# Side-chain replacements in a minibinder against a DUF2383 domain-containing protein

The target is a DUF2383 domain-containing protein.

Target sequence: MKYSEKISNRLNNLLTRTYDAEKGYKLAQDKVDNPTVKKFLADKVQQRYNFGHELKKEIQTFGELPEKGGSIKGDLHRTWMNFTTTFTSDDTERILEEVERGEKASLEEYNEIINDDDMALAPSTENMLKKHRNEIKEALNNAKTYEEAVS

Starting binder sequence: DEFLEKLSPEQFKKLEEMVSEEQLEYIKENAEKVTKLFKLIVEIAREGSEEEWNELTSEENTELKKEIFGGDADLAQEFFMLFIEAVEEE

Predicted structure:
Amino acid sequence: MKYSEKISNRLNNLLTRTYDAEKGYKLAQDKVDNPTVKKFLADKVQQRYNFGHELKKEIQTFGELPEKGGSIKGDLHRTWMNFTTTFTSDDTERILEEVERGEKASLEEYNEIINDDDMALAPSTENMLKKHRNEIKEALNNAKTYEEAVS
Amino acid sequence: DEFLEKLSPEQFKKLEEMVSEEQLEYIKENAEKVTKLFKLIVEIAREGSEEEWNELTSEENTELKKEIFGGDADLAQEFFMLFIEAVEEE
Repeated sequence: MKYSEKISNRLNNLLTRTYDAEKGYKLAQDKVDNPTVKKFLADKVQQRYNFGHELKKEIQTFGELPEKGGSIKGDLHRTWMNFTTTFTSDDTERILEEVERGEKASLEEYNEIINDDDMALAPSTENMLKKHRNEIKEALNNAKTYEEAVS
Repeated sequence: DEFLEKLSPEQFKKLEEMVSEEQLEYIKENAEKVTKLFKLIVEIAREGSEEEWNELTSEENTELKKEIFGGDADLAQEFFMLFIEAVEEE
């Protein structure tokens, strides 16, 4: 497999997770009443949109086709949660826990790419991935704080 | 009824352990409606139209949600995991 295809496949995995995270934060934002938490979620929606834009540009730079949407499993889960939630404090916590699960998976994938000795990353690509990884880690820590506050 | 027929014996046993006998009887009696609901969830997840979202909030589907889950978010999550396990991914 060519390097451009190999790196683009991994970036597309991140892009799919980024779309899932954006949709997850948006669902949580729509359901949460607490204005401080709602603002945090809105900021993360925008942040994940920006990540997606950056990932798409990088994939296109390698001459490959970016993914267009989130995962089928993620879409099913969000549809199910939308159907079954009653918008209680327990529902807010549950929505945030699902977002955290996805963010943890994203963090792991970013780290796997960044730390892969067989993947020779251009400095600009590495810097973008590290920036995203660090922002995801910060978002995950903040989400855990808000989850504990609403439980 | 396609949902219940897709469950392995192990998966069906798991369903029996999740819900009360009354909830299980309701699911069995309404198996076609439950199957239709899951198909609708899949359709909405792919590309949900306003018409499909409106159908999801129909009186029929609202009754299913009430009778099967009763507002129990943990039960709803376990049921979803069972649904995903029973349905092959594409």

All structures and binding effects described here are computed predictions, and none has been measured.

## The helical face from target L76 to F83

The first mutant, F80L, likely disfavors complex formation relative to the reference, meaning the best design so far, here the starting binder. Binder F80, in helix 5, rests against target L76, H77 and W80, whereas the mutant has no reliably modelled position on the target. Leucine is still hydrophobic, so the size or flat face of the phenyl ring may be what matters.

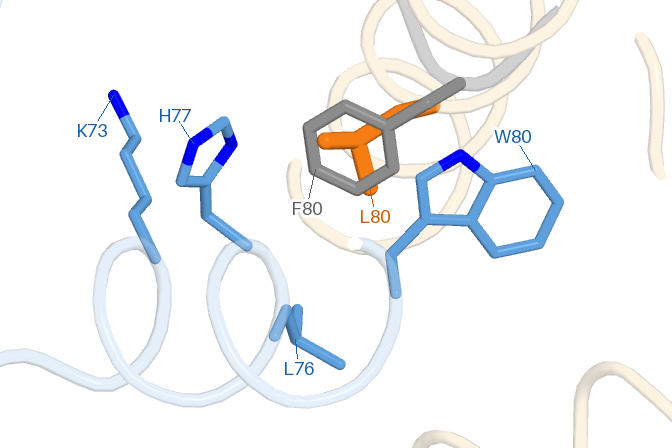
F80L beside target K73, L76, H77 and W80, with the old side chain in gray, the new one in orange and target residues in blue. Only one of the repeated predictions is pictured each time, with dashes for its possible hydrogen bonds; some don't hold up in repeat predictions, and the text doesn't count them.

Computed against the reference, I44P is negative for binding. Binder I44, in helix 2, contacts target T79, and no dependable complex emerges with proline there. Proline lacks the amide hydrogen used in helical hydrogen bonding, so it plausibly distorts a helix that supplies much of the interface.

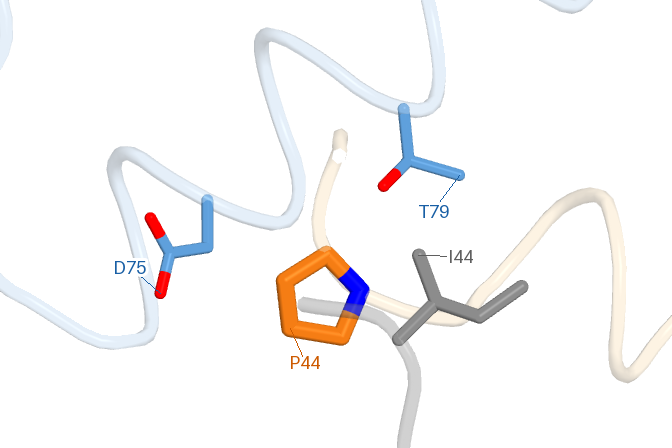
I44P with target D75 and T79.

Swapped into the reference, D74E+F80Y+E89D is predicted to impair binding. All three sites lie in binder helix 5: D74 forms a salt bridge with target R94, F80 meets target L76, H77 and W80, and E89 has no lasting partner. The mutant's placement is uncertain. The tyrosine hydroxyl may suit this largely nonpolar patch poorly, but its effect cannot be separated from the altered lengths of the acidic side chains.

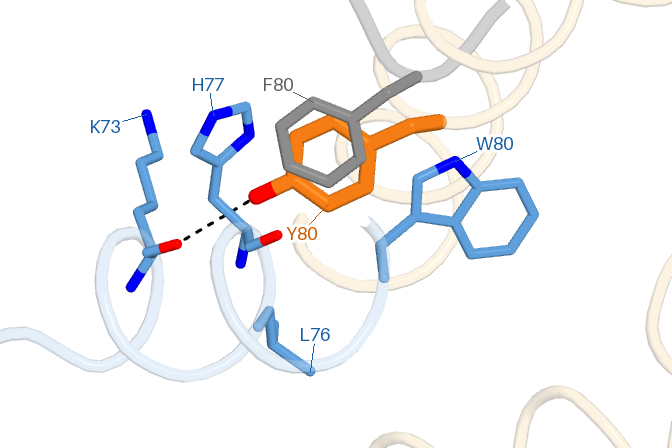
F80Y with target K73, L76, H77 and W80.

For T62I+Q77W, the predicted effect on binding is unfavorable. In the reference, binder T62 in helix 4 makes no consistent target contact, while binder Q77 in helix 5 hydrogen-bonds to target H77. Exchanging that amide for a bulky indole could cost the bond, although the mutant yields no trustworthy model in which to check this.

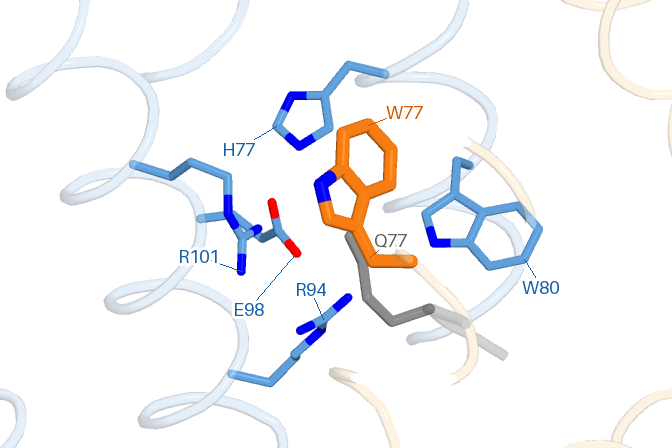
Q77W with target H77, W80, R94, E98 and R101.

I44L+W53Y+F69Y likely disfavors complex formation by a wide margin. The original binder residues, in helices 2, 3 and 4, contact target T79, N82 and W80, respectively. Each replacement looks conservative, yet together they alter branching, ring size and polarity across the interface. No clear bound arrangement results, and the loss cannot be assigned to any one of them.

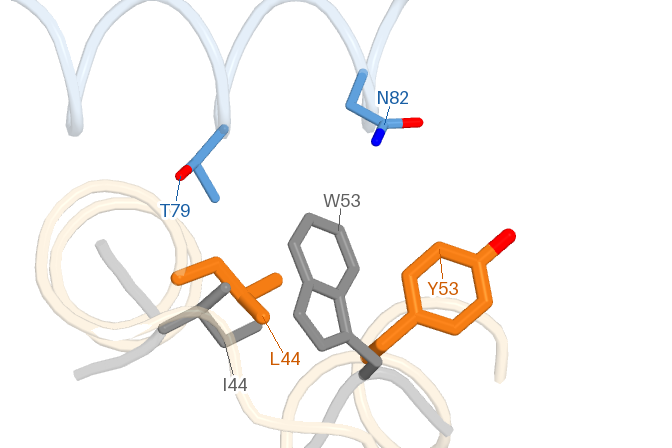
W53Y and I44L, laid onto the reference pose, with target T79 and N82.

In the computed comparison with the reference, L56Y is strongly negative for binding. Binder L56, in helix 3, lies against target F83, a natural pairing of an aliphatic side chain with a nonpolar ring. The longer, more polar tyrosine may be hard to accommodate in this version of the interface, but the mutant's contacts are too uncertain to confirm that.

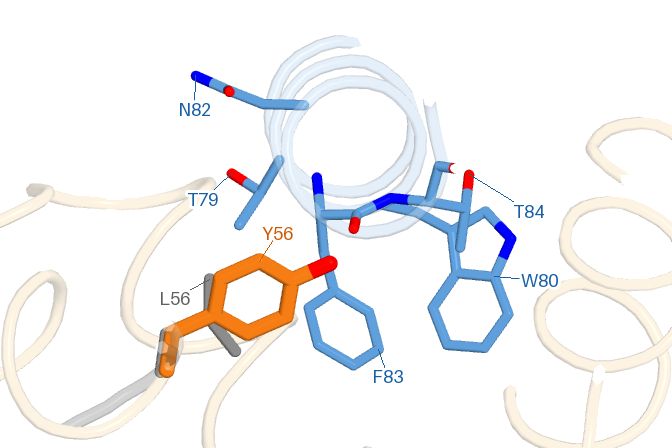
L56Y, superimposed on the reference pose, with target T79, W80, N82, F83 and T84.

Introduced into the reference, F80H is expected to weaken binding. The packing of binder F80 against target L76, H77 and W80 gives way to an ill-defined complex. Histidine retains a flat ring but is smaller and more polar. Taken with the leucine and tyrosine mutants, this suggests that the site prefers a ring that is both large enough and nonpolar. The starting binder remains the reference.

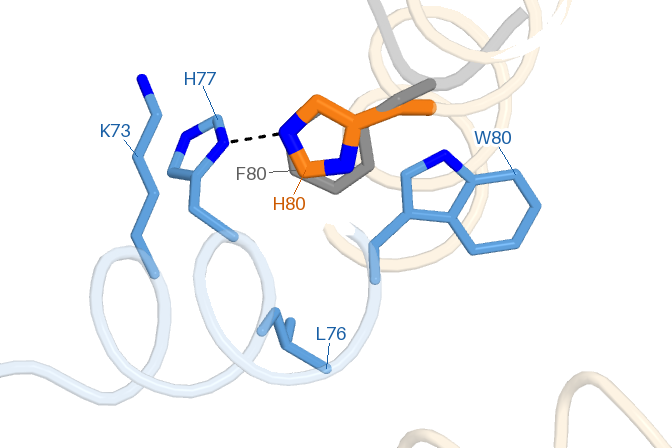
F80H with target K73, L76, H77 and W80.

## Around target F83 and F87

The prediction for E2D+K65M against the target is highly favorable. Binder position 2, in a loop, has no persistent target contact before or after. In helix 4, binder K65 hydrogen-bonds to the backbone of target F83 and touches target F83 and T84, whereas M65 lies against the rings of target F83 and F87. Binder W53 and T57 also gain contact with target F83, and binder K66 with target F87.

In exchange, binder Q77 loses its hydrogen bond to target H77, and binder A76 and F79 lose their packing with target T84 and W80, respectively. A flexible, uncharged side chain plausibly suits this aromatic patch better than lysine, making K65M the likelier cause, though it is not tested alone. Both replacements enter the reference.

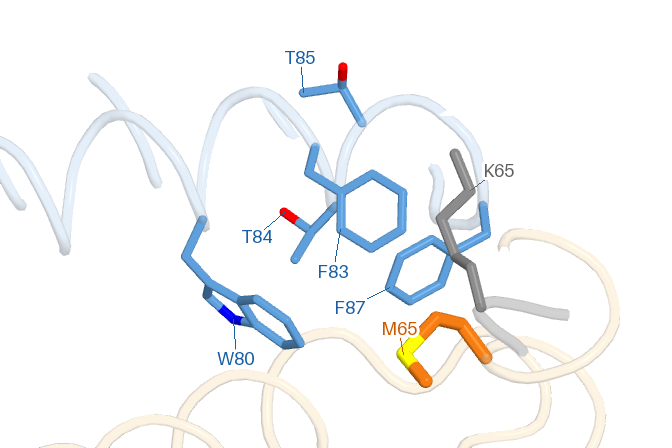
K65M with target W80, F83, T84, T85 and F87.

T57R+Q77W likely disfavors complex formation relative to this new reference. In helix 3, binder T57 contacts target F83, while R57 reaches target T86 instead. Binder W77 settles against target H77 and W80, which the glutamine only grazes. Elsewhere, binder W53 shifts from target F83 to T79, and binder A76 gains packing with target W80, but binder F69 parts from target W80 and F87. The added contacts apparently do not repay the disturbance around the target's rings.

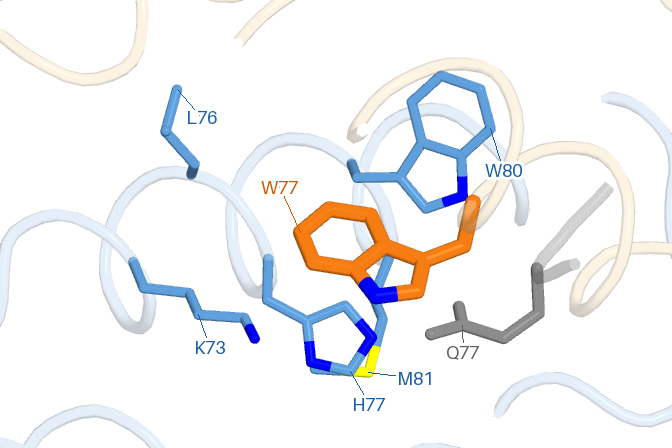
Q77W with target K73, L76, H77, W80 and M81.

Modelled against the reference, I44L+M65K+F69I is sharply negative for binding. Beforehand, binder I44 contacts target T79, binder M65 covers target F83 and F87, and binder F69 spans target W80 and F87. Afterwards the binder cannot be placed reliably. Returning a charge to position 65 is a reasonable suspect, given the earlier gain with methionine, but the other replacements may contribute.

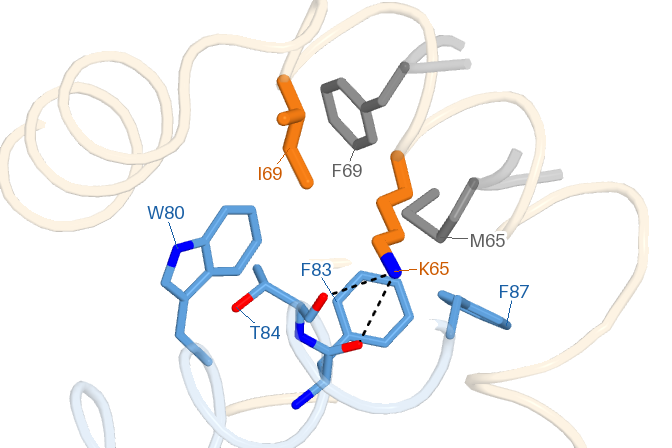
M65K and F69I with target W80, F83, T84 and F87.

Placed in the reference, F69V is predicted to leave binding essentially unchanged. The valine in binder helix 4 keeps the phenylalanine's contact with target F87 but no longer reaches target W80. Binder M65 now touches that tryptophan, which may compensate. A ring thus seems dispensable at position 69 in this setting, but the replacement is not carried forward.

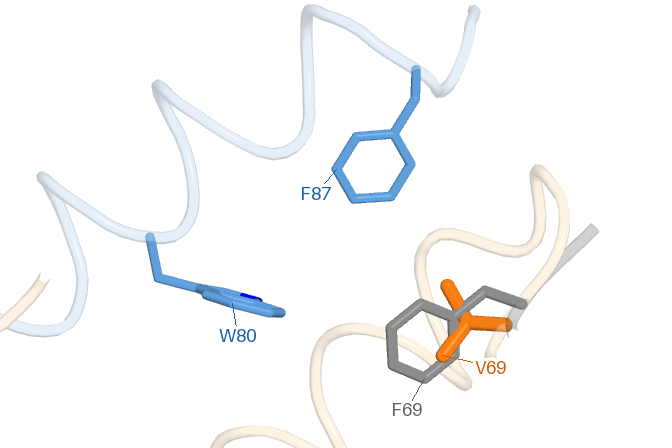
F69V with target W80 and F87.

## Binder helices 2 and 3

For I41L+T57L+I84T, the computed effect on binding is unfavorable. Binder I41, in helix 2, contacts target T79, W80 and F83, of which L41 retains only W80. In helix 5, binder T84 merely brushes target L76, against which the isoleucine packs. Binder L57 keeps target F83 and adds T86, and binder M65 adds target W80. Thinner packing around target L76 and T79 may outweigh these gains, although no replacement is isolated.

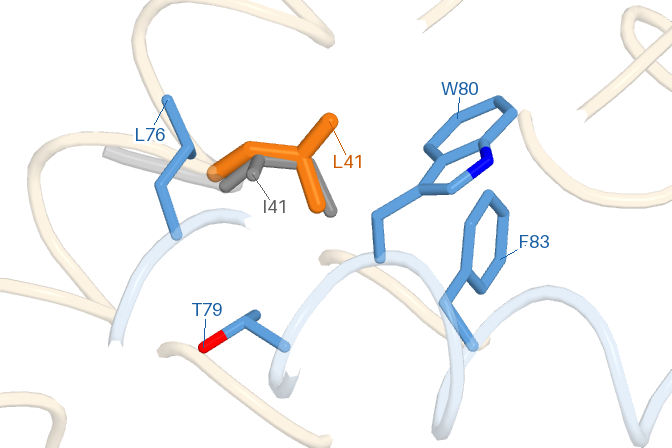
I41L with target L76, T79, W80 and F83.

Q23N+I41L+L56Y likely works against complex formation. Binder position 23, in helix 2, has no regular target partner in either form. Binder L41 exchanges target F83 for L76 while keeping T79 and W80, and binder Y56 touches target T79 as well as F83, so tyrosine can be accommodated here. Binder W53 loses target F83, binder M65 gains target W80, and binder Q77 regains its hydrogen bond to target H77. These mixed changes do not clearly explain the decline.

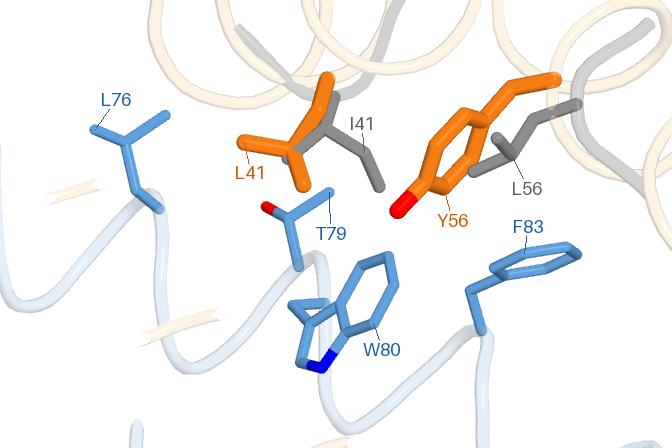
I41L and L56Y with target L76, T79, W80 and F83.

Computed against the same reference, L37Y+A45L+L56Y is strongly negative for binding. Binder L37, in helix 2, and L56 both contact target F83, while the small binder A45, also in helix 2, sits against target D75 and L76. Every replacement adds bulk where the helices already meet. Crowding is therefore plausible, but without a credible model of the mutant complex it cannot be traced to one site.

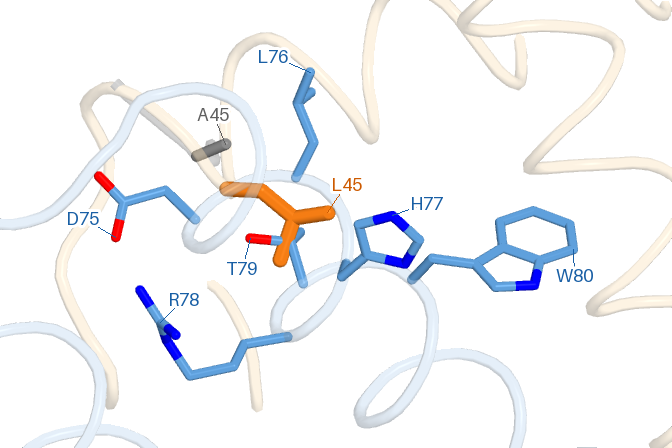
A45L, laid onto the reference pose, with target D75 through W80.

## Along target L76 to T88

Swapped into the reference, M65F+D72W+A76M is predicted to impair binding severely. Binder F65 keeps the methionine's contacts with target F83 and F87 and adds W80 and T84, and binder T62 gains target F87. In a loop, binder D72 skims target T88, while W72 finds no stable partner. In helix 5, binder A76 touches target F87 and hydrogen-bonds through its backbone to target W80, whereas M76 only packs against W80.

Binder I41, F69 and A73 also lose target F83, F87 and T88, respectively. The larger side chains may collectively push their neighbors out of position, so broader contact at one residue need not mean a better interface.

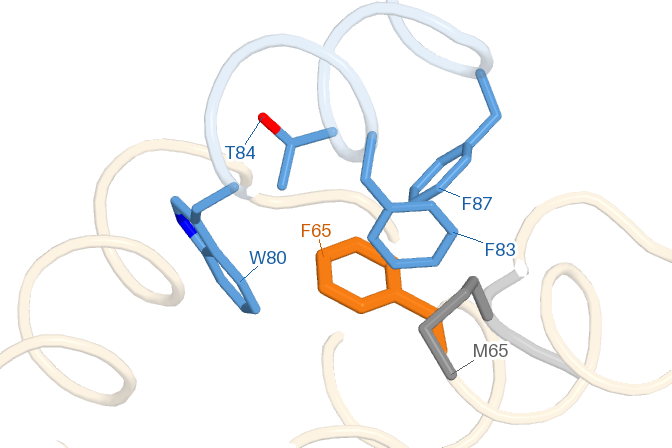
M65F with target W80, F83, T84 and F87.

The predicted effect of V34I+T62I+M81D on binding is favorable. Binder position 34, in helix 2, makes no sustained target contact with either side chain. Binder T62 only grazes target F83, T86 and F87, whereas I62 packs against T86. In helix 5, binder M81 rests on target H77, which D81 scarcely reaches. Isoleucine may extend the nonpolar surface beside binder M65, but credit belongs to the group, especially as T62I also occurs in the earlier, unfavorable pairing with Q77W. All three replacements join the reference.

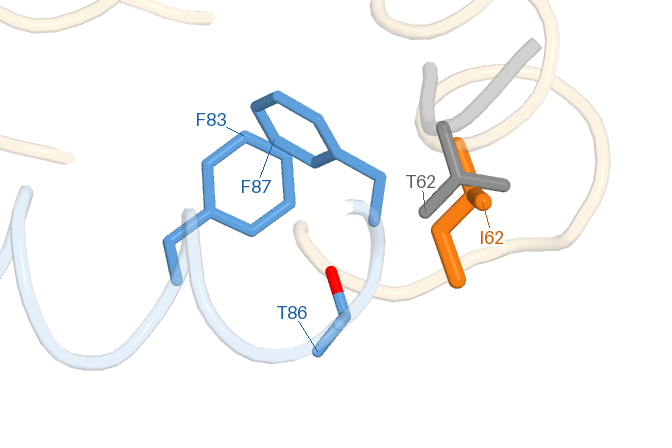
T62I with target F83, T86 and F87.

I41W likely favors complex formation over the updated reference. Binder W41 retains the isoleucine's contacts with target T79 and W80, gives up target F83, and both packs against target L76 and hydrogen-bonds to its backbone. Indole combines a broad nonpolar face with an NH donor, which may explain a benefit that neither leucine mutant shows. Elsewhere, binder D74 gains a salt bridge with target R94, binder E88 loses one with target K73, and binder A76 and I84 lose their packing with target F87 and L76, respectively. The replacement is kept.

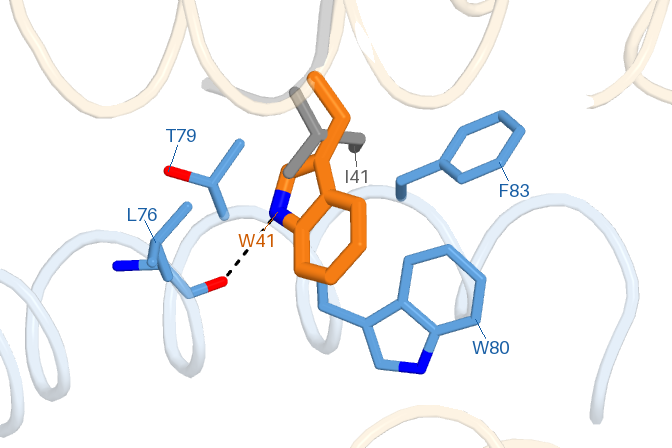
I41W with target L76, T79, W80 and F83.

## The interface as a whole

The best design carries E2D+V34I+I41W+T62I+K65M+M81D. Its interface is modelled with confidence, and its predicted binding is far better than that of the starting binder.

Final binder sequence: DDFLEKLSPEQFKKLEEMVSEEQLEYIKENAEKITKLFKLWVEIAREGSEEEWNELTSEENIELMKEIFGGDADLAQEFFDLFIEAVEEE

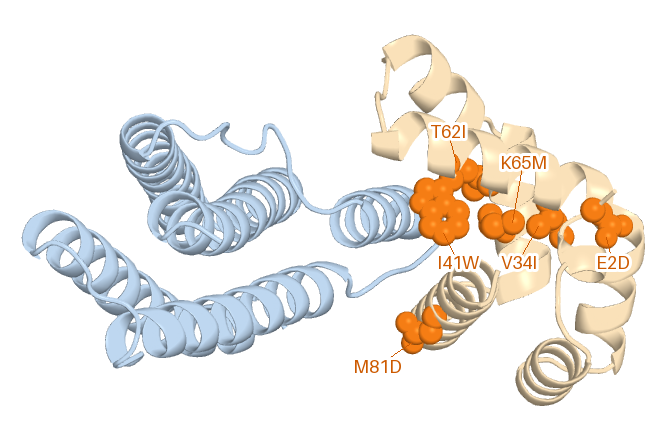
The whole final complex, with the target in pale blue, the binder in pale orange and side chains that differ from the start as orange spheres.

The predictions favor a binder that covers target L76, W80, F83 and F87 with closely fitted, largely nonpolar side chains. Single replacements give the clearest support to tryptophan at binder position 41, where it both packs and hydrogen-bonds, and to phenylalanine over leucine or histidine at binder position 80. Combined replacements point to methionine at binder position 65, against target F83 and F87, and more tentatively to isoleucine at binder position 62, against target T86. With M65 present, binder position 69 accepts phenylalanine or valine.

Around this core, the favored design keeps binder L37 and L56 on target F83, binder W53 on target N82 and F83, binder I44 on target T79, and a small alanine at binder position 45. Its polar links join the binder A76 backbone to target W80, binder Q77 to target H77, and binder D74 to target R94.

The predictions argue against proline at binder position 44 and tyrosine at 56. Less certainly, because the evidence comes from combinations, they also disfavor lysine at binder position 65, leucine at 41, tryptophan at 77, tyrosine at 80, and enlarging several closely packed residues at once.